A binder for this site on a DUF4145 domain-containing protein from Burkholderiales faces a problem of mixed chemistry. The surface combines helices with loops, and its nonpolar side chains lie among charged and polar ones. Covering the former tends to be favorable, while burying the latter is costly unless they find partners. Every structure and outcome here is a model's prediction; none was measured in an experiment.

The target sequence is: MNTIHVPPEMAIENKVLQLSRAESERGFVVLTMGYLETRLRVLIQKRRDLDGCIKELRATGMLPANLIENLDHMRKARNVFAHEWDVSSLDHERVKQHIDSLRVDPKWVMPERHHSKAYVSNVLAYTASEINREIVTREIESV

The starting minibinder, 89 residues long, is: SKKAKRYKKAAAELLESIIKKSFGDNGEAIEIIKELFSSDGDDEEKLKKLLKVLDDDDDDDDDDIDFLLAVVFMQFPPLKDVEEEEEKK

Co-folded model of the target and the binder:
């Protein structure tokens, strides 16, 4: 019986994390960036693709610049996975260059150096928490 | 704020549920989670204690630990500006 009590406020985020845990590294990135794109559309209140969301964030400054740059690096990593059938690993040179460009707030406890999926998972979860916090702070309805 | 407290409480409840499912009745971890939920001050110090308690297990749980850490990071949106808001008032 796999019953985890999930408060309604965390239901979507828990679902995304459970599904992404089951994915390959390629599938994990594509899934999680898709989730972030939907939350970014809520934050900016416009129906843009991920690149358009990032341009809007740069224009409005709704998130810290480090997060915006991390989103752009992960957009590029997602694009490599989406367009290169033979690239399936975060350690592949064409993906790793973007992972190595990610910048994290050093005061957060990071699970360093176990494997690249864990690191990226934590960076994207932190990014998701900041997007969702901003949505809540601005009182944007997220139905 | 009131919404931020509700979100933090919900994240703590989820974290407690995941830990009970994954690690059973680890009383020390559950107590640390309750302290995170009750909420004063040193959320980073409390997180370090939790990771230490969970990290002493050397099984094939690395993905469970990584998922748990992702959930915990979502529970700790930055609180760095609380002191500044109080001074502005």
């Amino acid at each position: 019986m796999n019953t985890i009590h999930v408060p309604p406020e965390m239901a979507i985020e828990n679902k995304v994390l459970q599904l992404s845990r089951a994915e390959s590294e390629r599938g994990f990135v594509v899934l999680t960036m898709g989730y972030l794109e939907t939350r970014l559309r809520v934050l900016i209140q416009k129906r843009r693709d991920l690149d358009g969301c990032i341009k809007e964030l740069r224009a409005t400054g709704m998130l810290p610049a480090n997060l915006i740059e991390n989103l752009d690096h992960m957009r590029k990593a997602r694009n490599v996975f989406a367009h290169e059938w033979d690239v399936s690993s975060l350690d592949h040179e064409r993906v790793k260059q973007h992972i190595d460009s990610l910048r994290v707030d050093p005061k957060w406890v990071m699970p360093e150096r176990h494997h690249s999926k864990a690191y990226v998972s934590n960076v994207l979860a932190y990014t998701a928490s900041e997007i969702n916090r901003e949505i809540v702070t601005r009182e944007i309805e997220s139905v | 704020s009131k919404k931020a407290k509700r979100y933090k409480k919900a994240a703590a409840e989820l974290l407690e549920s995941i830990i009970k499912k994954s690690f059973g009745d680890n009383g020390e971890a559950i107590e640390i989670i309750k302290e995170l939920f009750s909420s004063d001050g040193d959320d980073e110090e409390k997180l370090k204690k939790l990771l230490k308690v969970l990290d002493d297990d050397d099984d094939d749980d690395d993905d469970d630990i990584d998922f748990l850490l992702a959930v915990v990071f979502m529970q700790f949106p930055p609180l760095k500006d609380v002191e500044e808001e109080e001074e502005k008032k």

The model cannot place this design on the target with confidence. It serves as the first running best, and each mutant is made from, and compared with, the running best at that point. Mutations always refer to the binder.

## Mutant 1

S17D in helix 1, with D63S and F73M in helix 4, is predicted to be harmful. The set moves a negative charge between helices and trades an aromatic ring for a flexible chain. Neither design has a reliable pose, so contacts cannot explain the decline. The starting design stays.

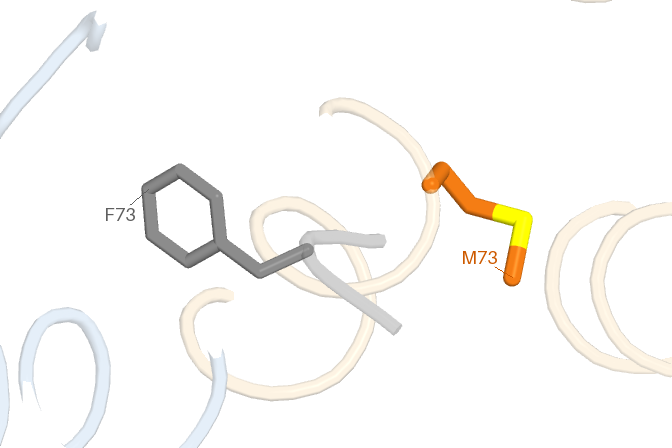
F73M, with the old binder laid onto the new pose and no target residue near enough to draw; close-ups show old side chains in gray, new ones in orange and target residues in blue. In every panel, a dashed line is a polar contact in that particular model; some don't hold up in repeat predictions, and the text doesn't count them.

## Mutant 2

With D66L and F67E in helix 4, predicted affinity is about the same. Binder Glu67 forms a salt bridge with target Lys117, while binder Leu66 finds no lasting partner. A plausible ion pair need not improve a design, and neither mutation is kept.

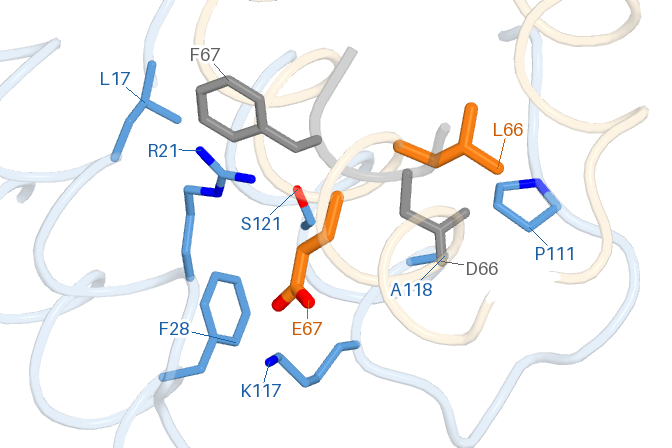
F67E and D66L, with target Leu17, Arg21, Lys117 and Ala118.

## Mutant 3

E44A and L51R, both in helix 3, are predicted to boost binding. A pose now emerges, with binder Ala44 grazing target Lys107 and binder Arg51 brushing target Met110, Pro111 and Asn122. Such light contacts explain little. Both mutations make a very acidic binder less negative, which may help, but their effects cannot be separated. This mutant becomes the running best.

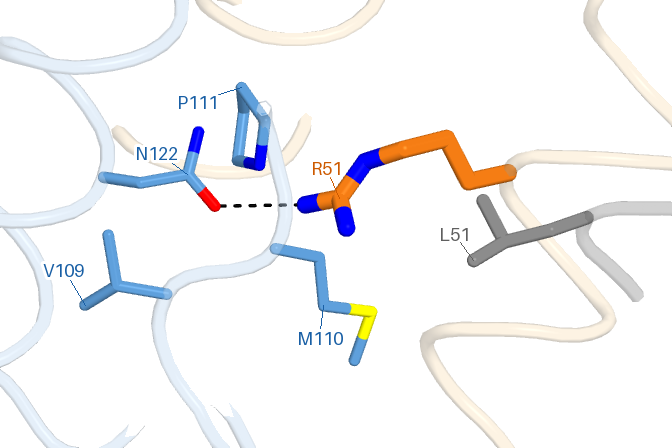
L51R, with target Val109, Met110, Pro111 and Asn122.

## Mutant 4

Combining R6K and S17A in helix 1 with L68F and Q75E in helix 4 makes the design less likely to bind, by the model. Beforehand, binder Arg6 pairs with target Glu9, and binder Ser17 hydrogen-bonds to the backbone of target His5. Binder Leu68 rests on target Leu17, and binder Gln75 on target Met10 and Glu13.

The mutant has no dependable pose and is dropped. Alanine cannot make serine's hydrogen bond, and a new carboxylate might repel target Glu13, but any of the four changes could be responsible.

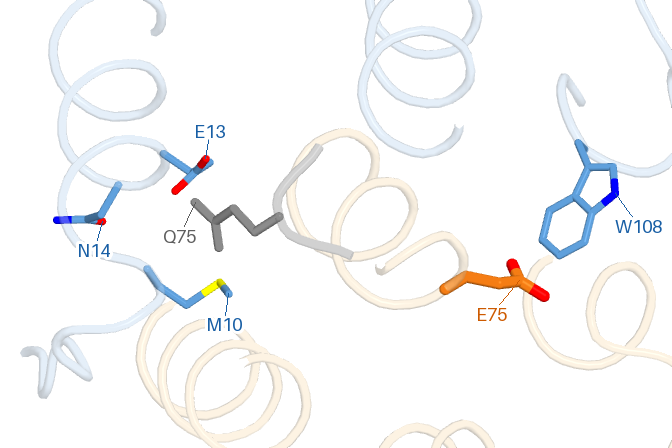
Q75E laid onto the earlier design's pose, with target Met10, Glu13, Asn14 and Trp108.

## Mutant 5

The helix 4 pair D66S and M74Y is predicted to be harmless, but brings no gain. Binder Asp66 lies against target Pro111 and Ala118, whereas serine only skims target Ala118, Ser121 and Asn122. Binder Met74 packs against target Tyr35, Ala125 and Ala128, with a backbone hydrogen bond to target Asn132; tyrosine merely grazes target Ser129. The thinner contacts do not account for the level outcome. The running best is unchanged.

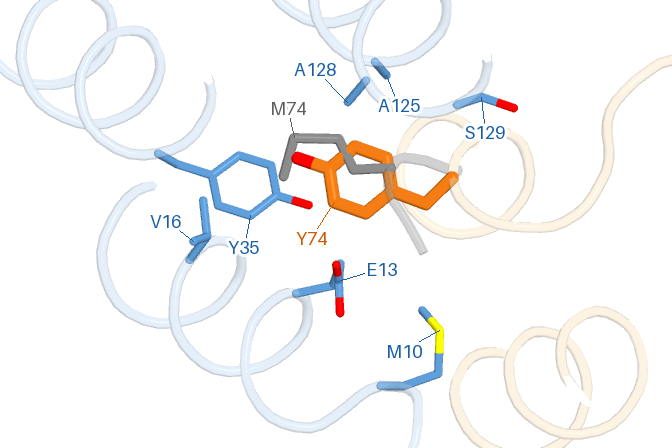
M74Y, with target Tyr35, Ala125, Ala128 and Ser129.

## Mutant 6

Predicted affinity is lower with I18M and K21S in helix 1 and P78D in the loop after helix 4. In the running best, binder Ile18 and Lys21 both cover target Ile4, and binder Pro78 lightly meets target Arg133. Serine lacks lysine's long carbon chain, so poorer cover of that isoleucine is one possible cause. The pose becomes uncertain, and the set is discarded.

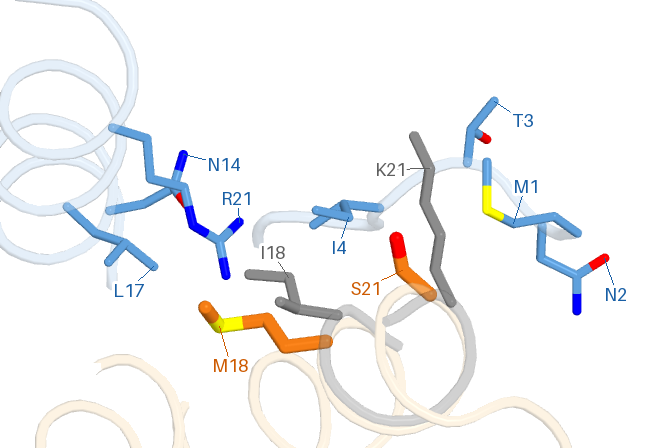
I18M and K21S, with target Asn2, Thr3 and Ile4.

## Mutant 7

L14F in helix 1, R51S in helix 3 and P78A in the loop leave predicted affinity essentially unchanged. Binder Phe14 keeps leucine's contacts with target Val6, Met10 and Asn14 and adds target Ile4 and Pro7. Binder Ser51 and Ala78 give up their predecessors' faint contacts. The pose shifts, and helix 4 loses some packing. Gains and losses may cancel; nothing is carried forward.

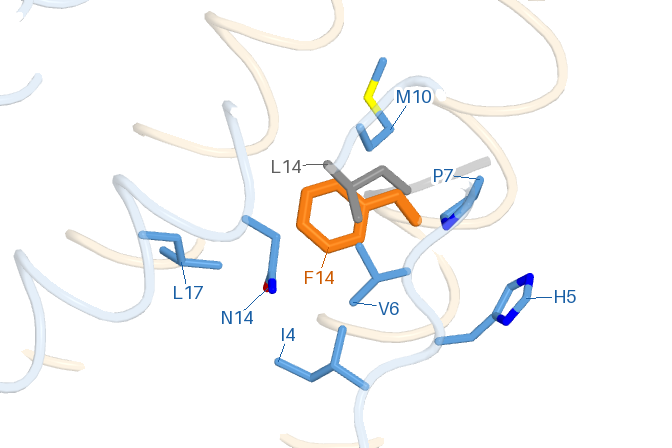
L14F, with target Ile4, Val6, Pro7, Met10 and Asn14.

## Mutant 8

With K21Y in helix 1, A44T in helix 3 and F67L in helix 4, the design is about as likely to bind as before, by the model. Binder Tyr21 keeps target Ile4 covered and reaches target Asn2, while binder Thr44 only brushes target Lys107 and Val109. Binder Phe67 spans target Leu17, Ser20, Arg21, Phe28 and Ser121, but the smaller leucine retains just Arg21. That packing seems dispensable here, unless the tyrosine compensates. The running best stands.

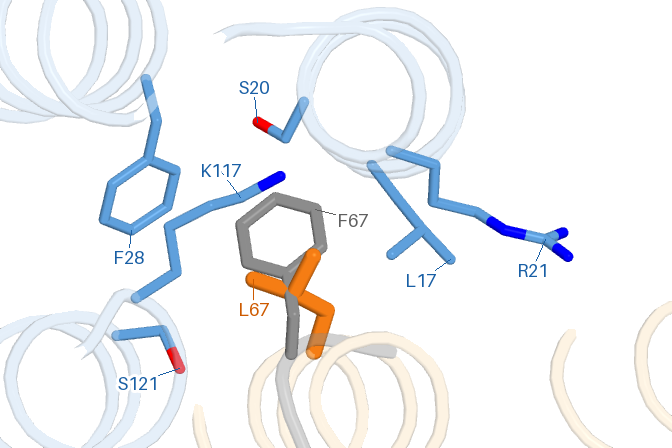
F67L, with target Leu17, Ser20, Arg21, Phe28 and Ser121.

## Mutant 9

S17H in helix 1 and D63M in helix 4 are predicted to diminish binding sharply. Binder Asp63 only grazes target Lys117 and Ala118, whereas binder Ser17 bonds to the backbone of target His5. The mutant cannot be placed reliably and is dropped. Aspartate, alanine and histidine at binder position 17 have now all accompanied declines, suggesting that a small hydroxyl suits it, though none was tried alone.

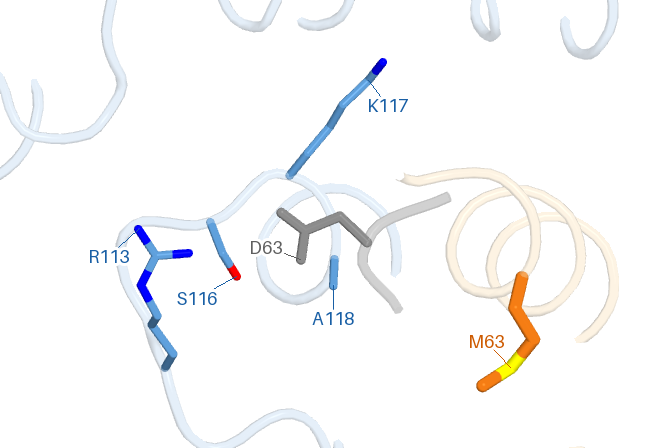
D63M laid onto the earlier design's pose, with target Arg113, Ser116, Lys117 and Ala118.

## Mutant 10

L47I in helix 3, together with D66N, F67Y and M74L in helix 4, gives higher predicted affinity. Binder Ile47 reaches target Trp108, which leucine did not steadily touch. Binder Asn66 keeps target Ala118 but leaves Pro111. Binder Tyr67 still packs against target Leu17 and Arg21, and now hydrogen-bonds to target Asn14 and Gln18. Binder Leu74 exchanges methionine's outer contacts for target Glu13 and Leu17, retaining Ala125.

Elsewhere, binder Asp63 pairs with target Arg21, and binder Phe73 meets target Trp108. Tyrosine plausibly suits a spot where nonpolar surface borders amides, but the credit belongs to the group. All four mutations enter the running best.

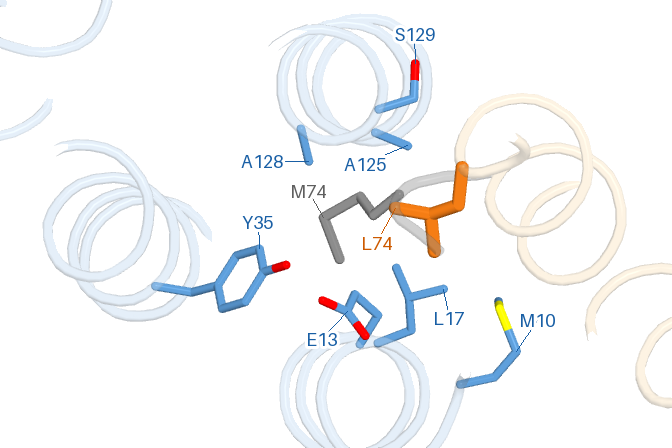
M74L, with target Glu13, Leu17, Tyr35, Ala125 and Ala128.

## Mutant 11

The set R6H, Y7R and A10S in helix 1, plus P78M in the loop, is predicted to be very harmful. Before mutation, binder Tyr7 and Ala10 together cover target Pro7, Glu9 and Met10. Binder Arg6 and Pro78 make only glancing contact with target Glu9 and Arg133, respectively. Putting more polar groups on the proline and methionine patch may explain why no convincing pose remains. The set is rejected.

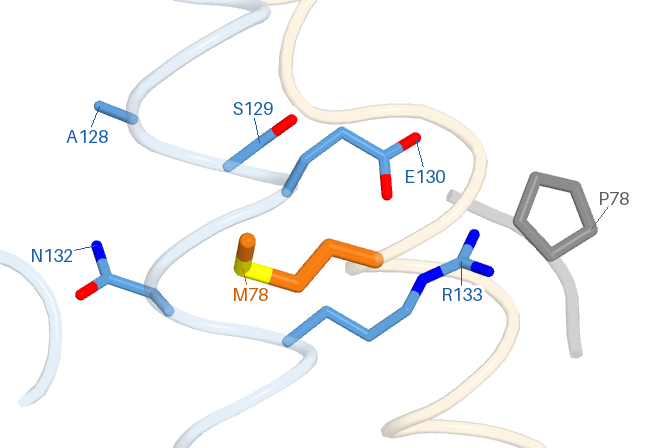
P78M laid onto the earlier design's pose, with target Ser129, Glu130, Asn132 and Arg133.

## Mutant 12

L14K in helix 1, with F73Y and L74M in helix 4, makes the design far less likely to bind, by the model. Binder Leu14 sits on target Val6, Met10 and Asn14. Binder Phe73 nestles among target Trp108, Met110, Asn122, Ala125 and Tyr126, while binder Leu74 covers target Glu13, Leu17 and Ala125.

The mutant loses its defined pose and is not kept. Methionine occupied position 74 in an earlier running best, so suspicion falls more on burying a lysine charge or a tyrosine hydroxyl.

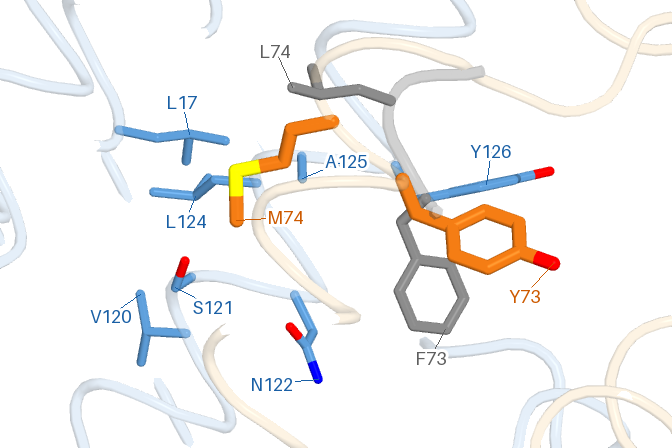
L74M and F73Y laid onto the earlier design's pose, with target Leu17, Asn122, Ala125 and Tyr126.

## Mutant 13

Predicted affinity is much lower with A10T and E13Q in helix 1 and F76R in the loop. Binder Ala10 fits against target Pro7 and Glu9. Binder Glu13 just brushes target His5 and Pro7, as binder Phe76 does target Ser129. Branched threonine might crowd alanine's place, and arginine might repel target Arg133, but the mutant offers no trustworthy pose to check. The running best remains.

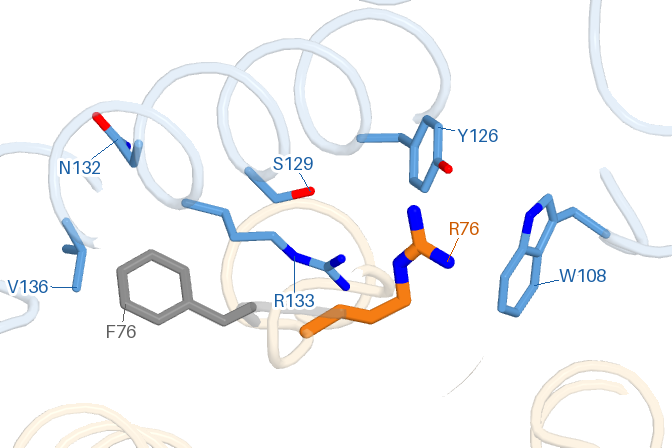
F76R laid onto the earlier design's pose, with target Trp108, Tyr126, Ser129 and Arg133.

## Mutant 14

A11E, L14S and K21E, all in helix 1, are predicted to diminish binding greatly. Binder Ala11 and Leu14 face target Met10, and binder Lys21 lies along target Asn2 and Ile4. The model no longer settles on a pose, and the mutations are discarded. Binder position 14 has tolerated phenylalanine, while lysine and serine both accompany steep declines, which suggests a need for nonpolar bulk.

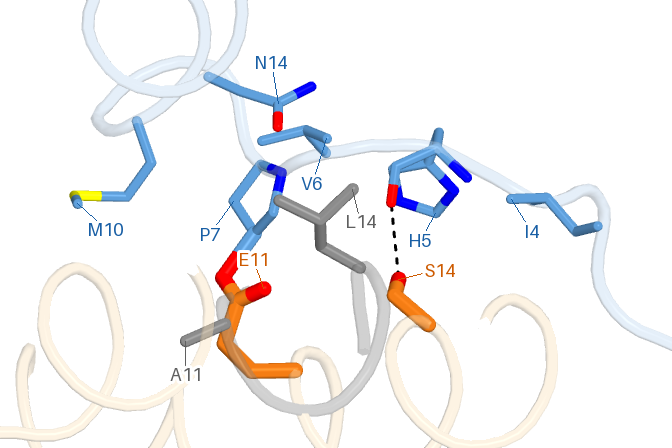
L14S and A11E, with target Val6, Pro7, Met10 and Asn14.

## Mutant 15

S22Y in helix 1, with V71T and Q75Y in helix 4, is predicted to be helpful. Binder Ser22 has no steady partner, but tyrosine packs against target Ile4 and Arg21 and hydrogen-bonds to the arginine. Binder Gln75 only skims target Ser129, whereas tyrosine lies on target Met10 and bonds to its backbone. Binder position 71 remains a marginal contact with target Leu17. Both tyrosines combine packing with polar bonding, a likely source of the gain. This mutant is the new running best.

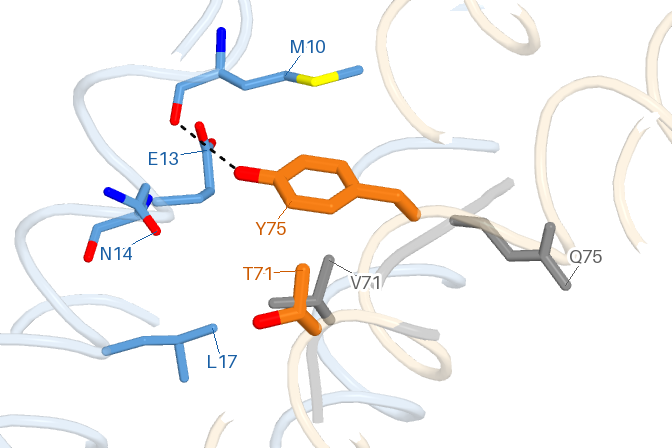
Q75Y and V71T, with target Met10, Glu13, Asn14 and Leu17.

## Mutant 16

With K21E in helix 1 and L69M and A70S in helix 4, the design is more likely to bind, by the model. Binder Glu21 preserves lysine's packing against target Asn2 and Ile4, adding hydrogen bonds to the side chain and backbone of target Thr3. Binder Ser70 keeps alanine's contact with target Leu17 and bonds to target Ser121 and Asn122. Binder Met69, like leucine, only grazes target Asn122, which now also bonds to binder Arg51.

Adding polar partners without surrendering packing probably helps, and all three mutations join the running best. K21E also appears in mutant 14, a reminder that a group's outcome is no verdict on each member.

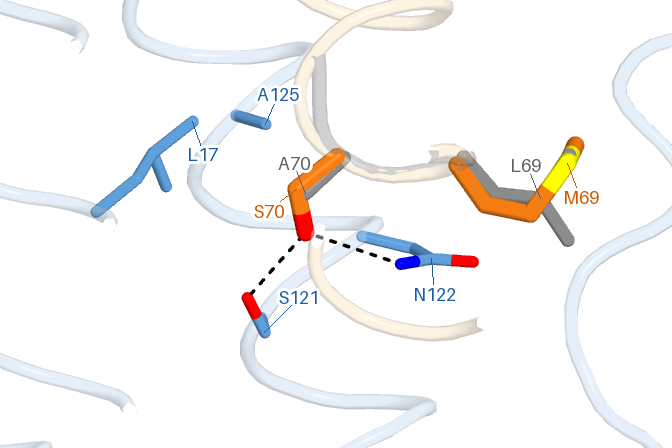
A70S and L69M, with target Leu17, Ser121, Asn122 and Ala125.

## Mutant 17

A11G in helix 1, R51E in helix 3 and D61Q in the loop before helix 4 give far lower predicted affinity. Binder Arg51 packs against target Pro111 and hydrogen-bonds to target Asn122 and the Val109 backbone; glutamate keeps none of this. Binder positions 11 and 61 lose slight contacts with target Met10 and Arg113, respectively.

Glutamate cannot replace arginine as a hydrogen-bond donor. Serine was tolerated here in mutant 7, but arginine was then only loosely engaged. Glycine may also destabilize helix 1. The set is dropped.

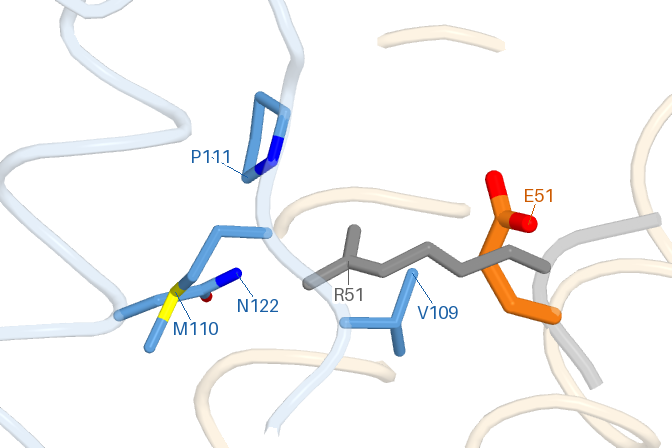
R51E, with target Val109, Met110, Pro111 and Asn122.

## What the target asks of a binder

The overall best is mutant 16, which carries the mutations of mutants 3, 10 and 15 along with its own. It has a confidently modelled interface and is predicted to bind far better than the start.

Its sequence is: SKKAKRYKKAAAELLESIIKEYFGDNGEAIEIIKELFSSDGDDAEKIKKLRKVLDDDDDDDDDDINYLMSTVFLYFPPLKDVEEEEEKK

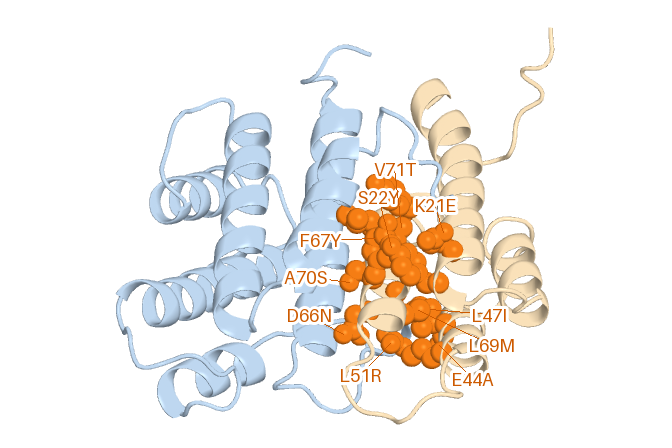
The final complex, with the target pale blue, the binder pale orange and side chains that differ from the start as orange spheres.

In binder helix 1, the predictions favor nonpolar cover for the target's N-terminal stretch: Tyr7, a small Ala10, a bulky Leu14 and Ile18 lie across target Ile4, Val6, Pro7 and Met10. Binder Ser17 and Glu21 add hydrogen bonds to the target backbone.

In helix 4, they favor hydrophobic binder Phe73 and Leu74 against target Trp108, Ala125 and Leu17, and a small hydroxyl at binder position 70 for target Ser121 and Asn122. Binder tyrosines at 67 and 75, and at 22 in helix 1, suit places where nonpolar and polar surface meet. Binder Asp63 and Asp64 balance target Arg21. In helix 3, binder Ile47 covers target Trp108 and Val109, Asp43 pairs with target Lys107, and Arg51 donates hydrogen bonds.

The predictions argue against polar side chains at binder positions 10 and 14, a charge in place of Tyr7, replacing Ser17 or Phe73, and an acid at position 51. Since every mutant changes several residues, each of these preferences is an inference.